The target was the 50S ribosomal protein L18e from a Thermoplasmata archaeon.

Target sequence: MAPILDKQNPELSHAVRELQIAAKVNDAAIWGAVAQRLGRARHQTNPVNVGHLNRLVRGEEVVVVPGKLLADGSISKPITVAAFQCSPAARSKIQAAGGVVLTIHELIKSKPDGAGVRIFG

Starting minibinder sequence: QKESLQEKIIKFLKKVRKKIKAAGKDTKKIEKTAKEVLKDYEKFVKEMEEKEEEYKDEDFEFDMKLLKEFVEIFLKRLMERLKRVKKKLQ

Modelled complex:
């Protein structure tokens, strides 16, 4: 049974707050959409596996996962992915493919307007 | 209803963004704008710190840290614009 603390986790609330501010300040609706998805109840979120990303991305893309990034499957495409949580195995697979794993905070700093960023999850 | 801390920060950051956009690609305006943004930020921080008690039900420390980080991002991008403009003038 998932603890109720997932919705009261300071890291989660801080991420949502940063996304909401970034959305309004940068006129970037994508950050608002990420905030809404990240704030969903735990039972309404689905982890994203690297194999899923590999099947759906079209090469060197920048993607954001408003939740957990997990390592099931394989990935050969060198994507930049920002995830709220990322397993060590998923990080390794992304890096082995030449990709980059960021925090959501780091992605907002590098792409404040969210241009070209796709949401998975 | 009283304006929240988050609303005040968003309003300030939008003002900064407008000033940065207005500087365009004029090197003198960019440099002047950078100095004005720093002054505006320092003044805003002082004002908010004087009113901190009014926001005791909010996460004041975290929001002020976010404010600083957004201002730093804006200034970094403004300086990158200055670099590009100066390179074209060579």
């Amino acid at each position: 049974m998932a603890p109720i603390l997932d919705k009261q986790n300071p890291e989660l609330s801080h991420a949502v707050r940063e996304l909401q501010i970034a959305a309004k300040v940068n006129d970037a609706a994508i950050w608002g959409a990420v905030a809404q998805r990240l704030g969903r109840a735990r039972h309404q979120t689905n982890p994203v596996n690297v194999g899923h990303l590999n099947r759906l991305v079209r090469g060197e893309e920048v993607v954001v996962v408003p939740g957990k990034l997990l390592a099931d499957g394989s990935i050969s495409k060198p994507i930049t992915v920002a995830a709220f949580q990322c397993s060590p195995a998923a990080r390794s697979k992304i890096q082995a493919a030449g990709g980059v794993v960021l925090t959501i905070h780091e992605l907002i700093k590098s792409k404040p307007d969210g241009a070209g960023v796709r949401i998975f999850g | 209803q009283k304006e929240s801390l988050q609303e005040k920060i968003i309003k300030f950051l939008k003002k900064v963004r407008k000033k940065i956009k207005a500087a365009g690609k004029d090197t003198k305006k960019i440099e002047k704008t950078a100095k004005e943004v720093l002054k505006d930020y320092e003044k805003f921080v002082k004002e908010m710190e004087e009113k901190e008690e009014e926001y005791k039900d909010e996460d004041f420390e975290f929001d002020m840290k976010l404010l600083k980080e957004f201002v730093e991002i804006f200034l970094k991008r403004l300086m990158e614009r200055l670099k590009r403009v100066k390179k074209k003038l060579q």

All the structures and binding effects described here were computed, and none was measured.

The first variant changed the binder's Phe62 to Asp and Arg77 to Gln, both in its third helix, and it came out ahead in the prediction. Phe62 had simply rested against the target's His14 and Arg17. Asp kept that contact and added a hydrogen bond to the histidine and a salt bridge to the arginine, so an acid plausibly suited this polar patch. Gln77 gave up a hydrogen bond to the backbone of the target's Ser110. The credit could not be divided, and both swaps entered the running best.

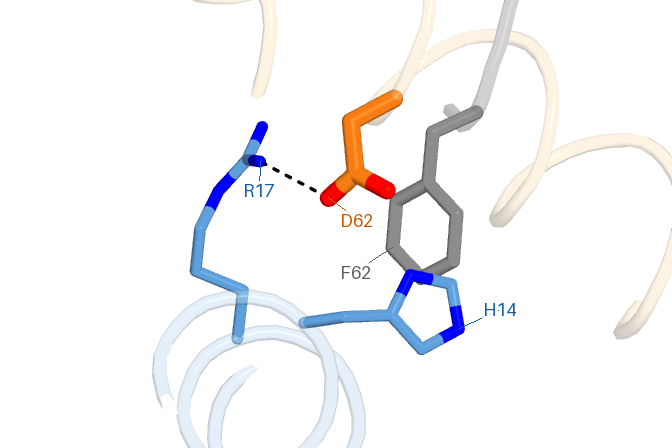
Phe62 to Asp beside the target's His14 and Arg17, with the old side chain gray, the new one orange and target residues blue. These views use one predicted model apiece and draw its polar contacts as dashes; a bond that most other predictions lack is treated as absent in the text.

Next came Asp59 to Asn, Glu69 to Phe and Phe74 to Leu, a combination predicted to be advantageous. Glu69 had sat close to the target's Glu18, acid against acid. Phe removed that repulsion and spread across the target's His105, Ile108 and Lys109, which seemed the likeliest source of the gain. Asn59, in a loop, lost a salt bridge to the target's Arg17, and Leu74 only grazed the target's Val25. All three were carried forward.

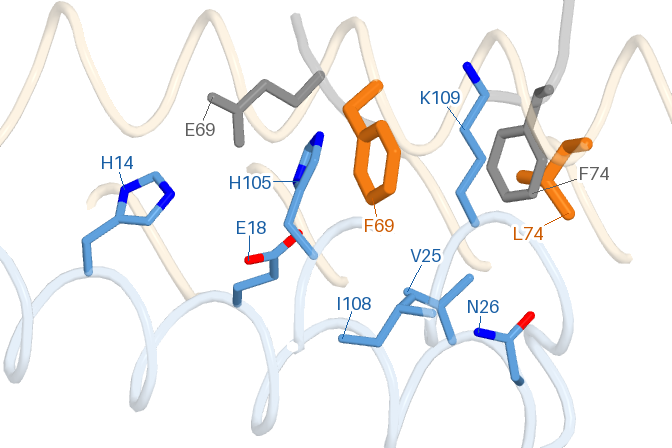
Glu69 to Phe and Phe74 to Leu, with the target's Glu18, Val25, His105, Ile108 and Lys109.

Changing Arg17 to Gln, Phe70 to Leu and Ile73 to Glu left the binder far less likely to bind, by the model. The binder's own Arg17, in its first helix, had hydrogen-bonded to the backbone of the target's Val25 and paired with Asp27, and Gln did neither. Phe70 had lain against the target's Glu18, Ile21, Ala22 and Ile108, where the smaller Leu made only glancing contact. Glu73 found a salt bridge to the target's Lys109, apparently too little compensation.

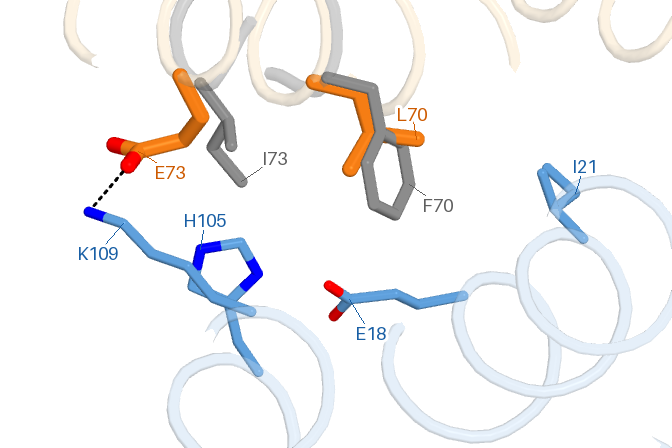
Phe70 to Leu and Ile73 to Glu near the target's Glu18, Ile21, His105 and Lys109, with the old binder laid onto the new pose.

Ile10 to Ala together with Phe70 to Met was predicted to be severely damaging. Ile10, in the first helix, and Phe70, in the third, had both leaned on the target's Ile21, so the swaps may have stripped nonpolar support from two sides at once. The model could not place this binder reliably, however, and its new contacts remained unknown.

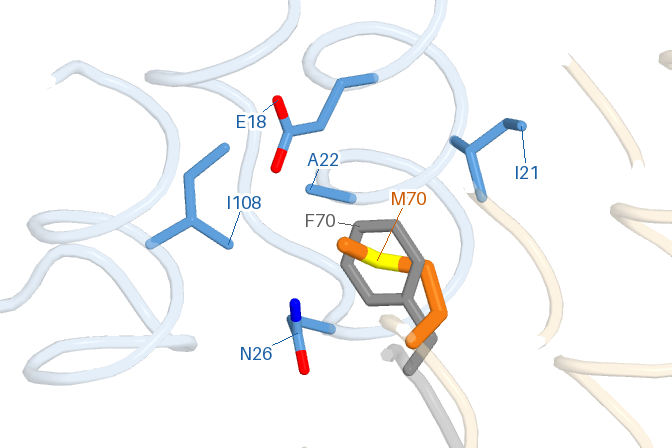
Phe70 to Met with the target's Glu18, Ile21, Ala22, Asn26 and Ile108.

A variant with Gln6 to Arg and Arg17 to Tyr fell far behind in the prediction. Arg6 preserved a hydrogen bond to the target's Gln20, but moved from Ile21 to the target's Arg17, a residue of like charge. At binder position 17, Tyr scarcely reached the target's Val25 and had no positive charge to offer Asp27. Losing that polar anchor was a plausible cause.

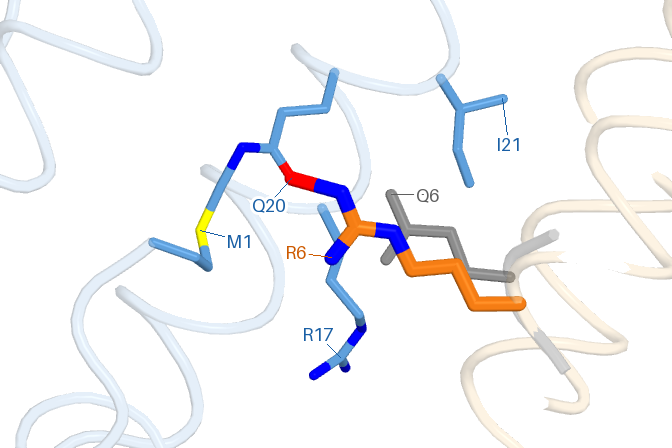
Gln6 to Arg with the target's Met1, Arg17, Gln20 and Ile21.

Gln6 to Phe, Leu13 to Met and Asp63 to Trp were together expected to hurt badly. Met13 still met the target's Val25, as Leu had. Phe6 lay against the target's Gln20 without the hydrogen bond, while Trp63 covered the target's Pro3, Arg17 and Ile21 at the cost of a salt bridge to that arginine. The binder's Arg17 also lost its pairing with the target's Asp27. Aromatic bulk seemed a poor exchange for these polar links.

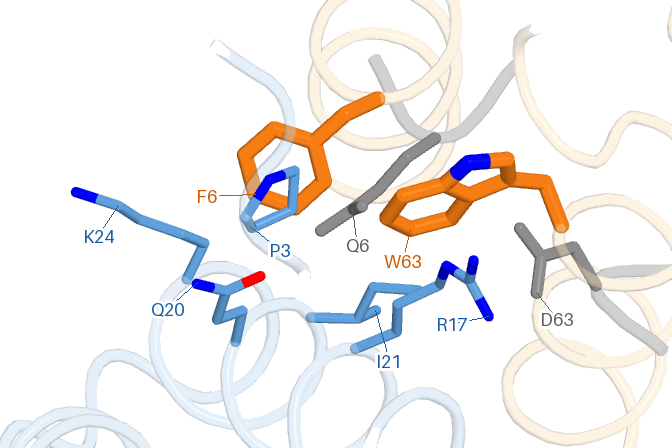
Gln6 to Phe and Asp63 to Trp with the target's Pro3, Arg17, Gln20, Ile21 and Lys24.

Leu13 to Ile with Ile73 to Leu was predicted to be tolerated, with no clear change. Position 13 stayed on the target's Val25, and position 73 kept the target's Pro112 while adding Lys109, although the binder's Phe69 slipped off Ile108. Both swaps preserved size and nonpolar character, which probably mattered more here than branching. The running best stayed as it was.

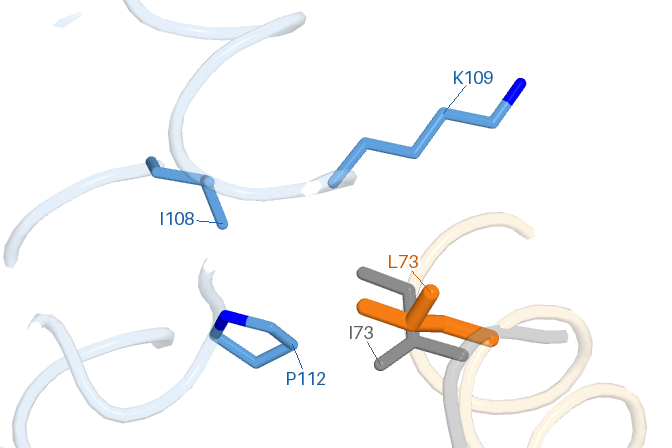
Ile73 to Leu with the target's Ile108, Lys109 and Pro112.

With Leu66 to Gln and Phe70 to Met, the binder came out behind in the prediction. Leu66, in the third helix, had nestled among the target's His14, Arg17, Glu18 and Ile21. Gln kept those neighbors and added hydrogen bonds, while Met70 shifted to the target's Ala22 and Val25, leaving Ile21 and Ile108. Burying an amide means giving up its bonds to water, so the new bonds may have bought little.

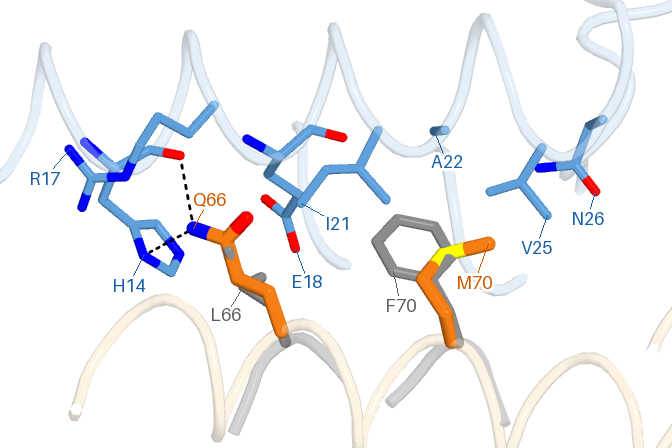
Leu66 to Gln and Phe70 to Met with the target's His14, Arg17, Glu18, Ile21, Ala22 and Val25.

Lys2 to Arg and Leu66 to Ile made the design more likely to bind, by the model. Position 2, near the start of the chain, had no lasting contact with the target before or after. Ile66 touched the same target residues as Leu, and the binder's Phe69 gained contact with the target's Glu18. The differently branched side chain may have fitted more snugly, but the contacts did little to explain the gain. Both swaps joined the running best.

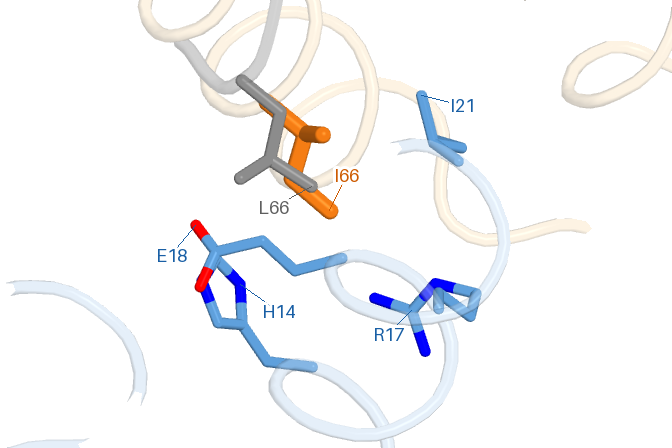
Leu66 to Ile among the target's His14, Arg17, Glu18 and Ile21.

The prediction for Gln6 to Glu with Ile66 to Lys was strongly damaging. Glu6 exchanged the hydrogen bond to the target's Gln20 for a salt bridge to the target's Arg17. Lys66 put a positive charge beside that same arginine and no longer touched Ile21, and the binder's Asp62 lost its hydrogen bond to the target's His14. Repulsion and lost nonpolar packing could both have contributed.

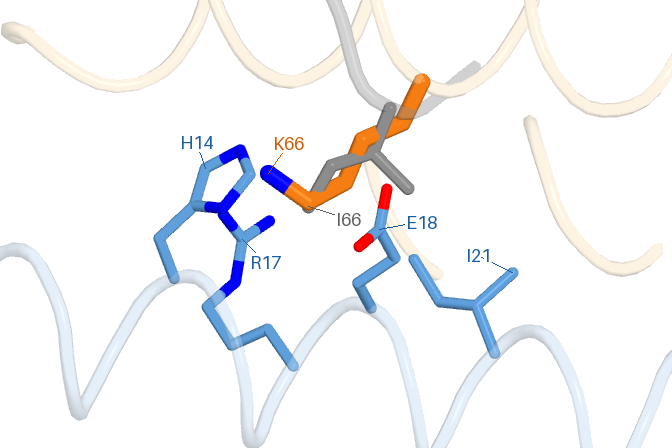
Ile66 to Lys with the target's His14, Arg17, Glu18 and Ile21.

Asp62 to Gly with Phe70 to Met came out about level in the prediction, and the running best was retained. Gly surrendered the bonds to the target's His14 and Arg17. Met70 again settled on the target's Ala22 and Val25, while the binder's Ile73 picked up Ile108. The contacts did not explain why these losses cost so little. Unless the swaps offset each other, neither old residue was indispensable, which cast suspicion on Met70's earlier partners, Ala10 and Gln66.

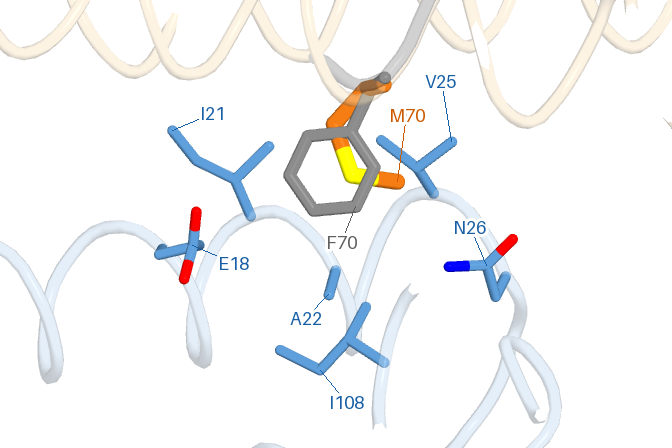
Phe70 to Met with the target's Glu18, Ile21, Ala22, Val25 and Ile108.

The pairing of Ile66 to Ser with Phe70 to Leu was expected to hurt. Ser66 hydrogen-bonded to the target's His14 and Glu18 but no longer packed against Arg17 or Ile21. Leu70 held the target's Ile21 and Ala22 and let go of Glu18 and Ile108. Both side chains had shrunk, and polar bonds at position 66 again appeared not to make up for lost nonpolar surface.

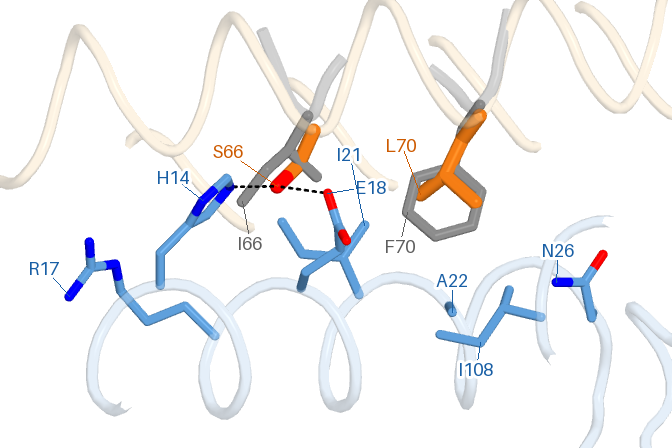
Ile66 to Ser and Phe70 to Leu with the target's His14, Arg17, Glu18, Ile21, Ala22 and Ile108.

Another variant combined Leu13 to Ala, Arg17 to Gln and Asn59 to Asp, and it was less likely to bind, by the model. Ala13 still touched the target's Val25, and Asp59 regained its salt bridge to the target's Arg17. This time the binder's Gln17 kept the hydrogen bond to the target's Val25 backbone, yet it lost Asn26 and Asp27. That suggested arginine's reach and charge mattered, though the smaller Ala13 could have shared the blame.

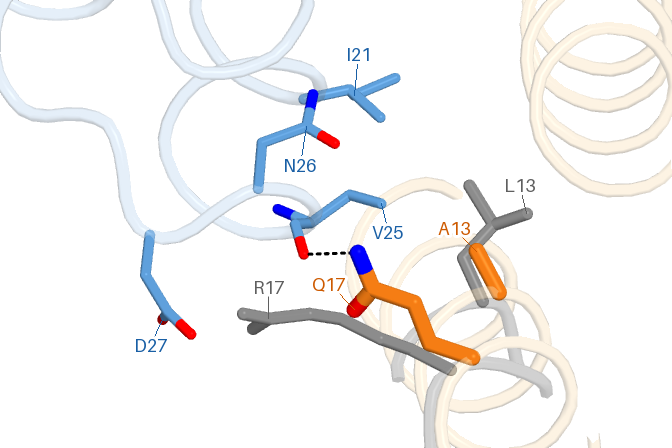
Arg17 to Gln and Leu13 to Ala with the target's Ile21, Val25, Asn26 and Asp27.

Ile10 to Trp with Arg17 to Thr also trailed the running best in the prediction. Trp10 retained the target's Lys24 but lost Ile21, as though the large ring could not sit where Ile had. Thr17 was too short to do more than brush the target's Val25. The binder's Lys14 took over the salt bridge to the target's Asp27 and bonded to the backbone of Lys24, without rescuing the variant.

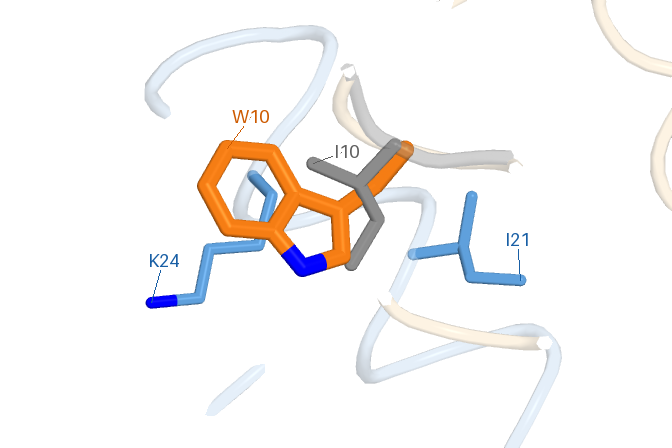
Ile10 to Trp with the target's Ile21 and Lys24.

Three swaps, Ile9 to Leu, Asp63 to Glu and Phe69 to Leu, were jointly predicted to be damaging. Position 9 had hardly touched the target to begin with. Glu63 kept the negative charge but lost the salt bridge to the target's Arg17, perhaps because the longer chain misplaced it. Leu69 reached only the target's His105, whereas the broad ring of Phe had also covered Glu18, Ile108 and Lys109.

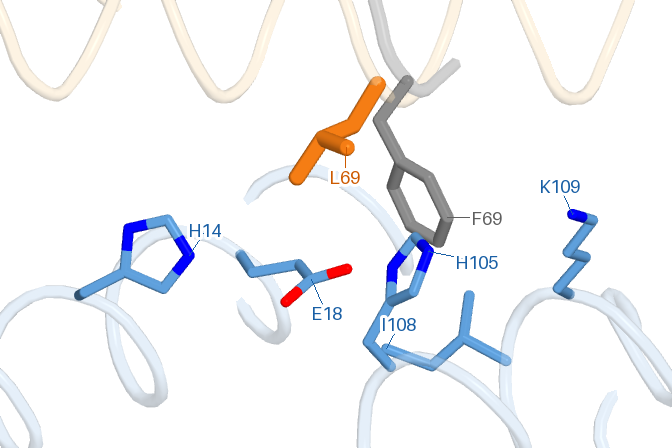
Phe69 to Leu with the target's His14, Glu18, His105, Ile108 and Lys109.

Asn59 to Asp, Lys65 to Ser and Ile66 to Leu put the design behind in the prediction. Asp59 formed no salt bridge this time, and Ser65 only skimmed the target's His14. Leu66 kept the same neighbors as Ile, but the binder's Phe69 lost the target's Glu18 and its Ile73 lost Lys109. This fitted a subtle preference for Ile at position 66 without isolating it.

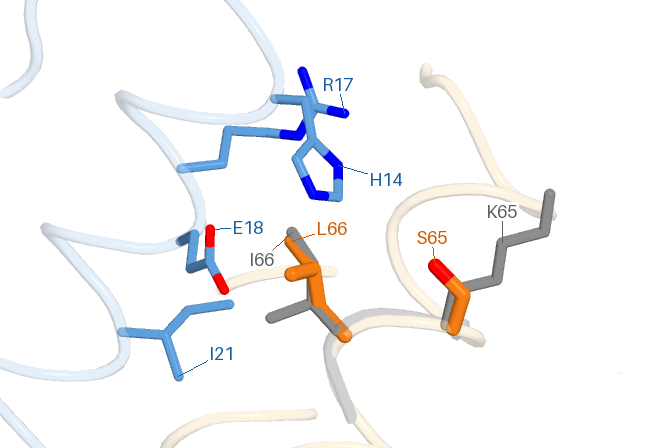
Ile66 to Leu and Lys65 to Ser with the target's His14, Arg17, Glu18 and Ile21.

A large drop in predicted binding followed Asp62 to Leu, Phe69 to His and Leu74 to Lys. Leu62 lay against the target's His14 and Arg17 without polar bonds, His69 retained only the target's His105, and Lys74 made faint contact with Asn26. Since a variant lacking Asp62 had been tolerated earlier, the smaller, more polar ring at position 69 was a reasonable suspect.

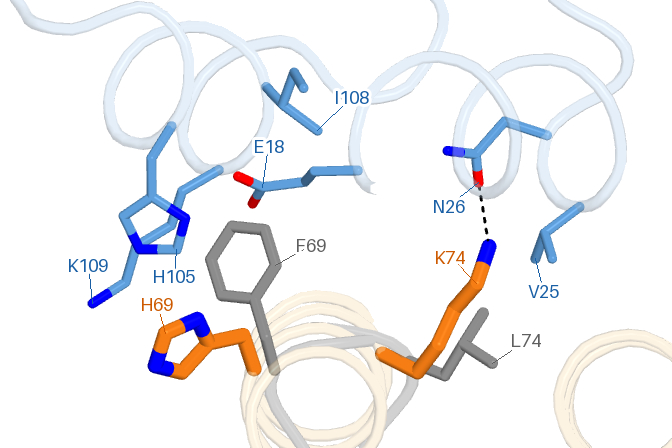
Phe69 to His and Leu74 to Lys with the target's Glu18, Asn26, His105, Ile108 and Lys109.

Lys14 to Asn with Phe69 to Tyr was expected to hurt considerably. The shorter Asn14 largely withdrew from the target's Lys24, and the binder's Arg17 lost its salt bridge to Asp27. Tyr69 differed from Phe by just a hydroxyl, yet it too kept only the target's His105. The site may have had no comfortable place for that polar group, although the two swaps were not separated.

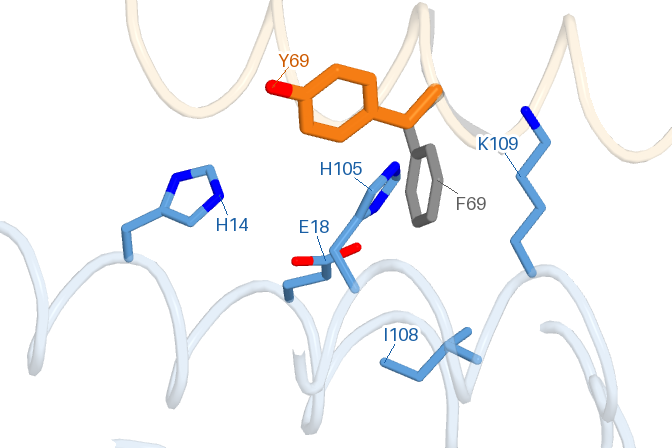
Phe69 to Tyr with the target's His14, Glu18, His105, Ile108 and Lys109.

The best design overall was the one that introduced Arg2 and Ile66, and it also carried Asn59, Asp62, Phe69, Leu74 and Gln77. It came out far ahead of the start in the prediction, with a confidently modelled interface.

Final sequence: QRESLQEKIIKFLKKVRKKIKAAGKDTKKIEKTAKEVLKDYEKFVKEMEEKEEEYKDENFEDDMKILKFFVEILLKQLMERLKRVKKKLQ

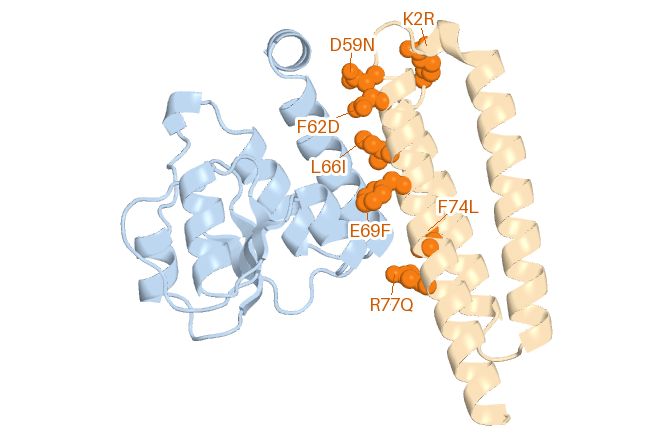
The whole final complex, with the target pale blue, the binder pale orange and side chains that differ from the start as orange spheres.

Taken together, the predictions favored a nonpolar center with well-placed polar partners around it, though every variant changed several residues at once. In the center, they favored Ile at binder positions 10 and 66 and Phe at 70, all meeting the target's Ile21, with Met a possible substitute at 70. Phe was preferred at 69, against the target's His105, Ile108 and Lys109. Either Leu or Ile suited position 13, on the target's Val25, and position 73, on its Pro112.

Around that center, the predictions favored the binder's Arg17 for the target's Val25 backbone and Asp27, Lys14 along the target's Lys24, and Gln6 for the target's Gln20. Asp63 supplied a counter-charge to the target's Arg17, as did the less clearly needed Asp62. They argued against polar or charged side chains at 66, much smaller or larger ones at 10, Leu at 70, and any of the tested replacements for the binder's Arg17 or Phe69. Above all, they did not favor new hydrogen bonds or salt bridges that came at the expense of the central packing.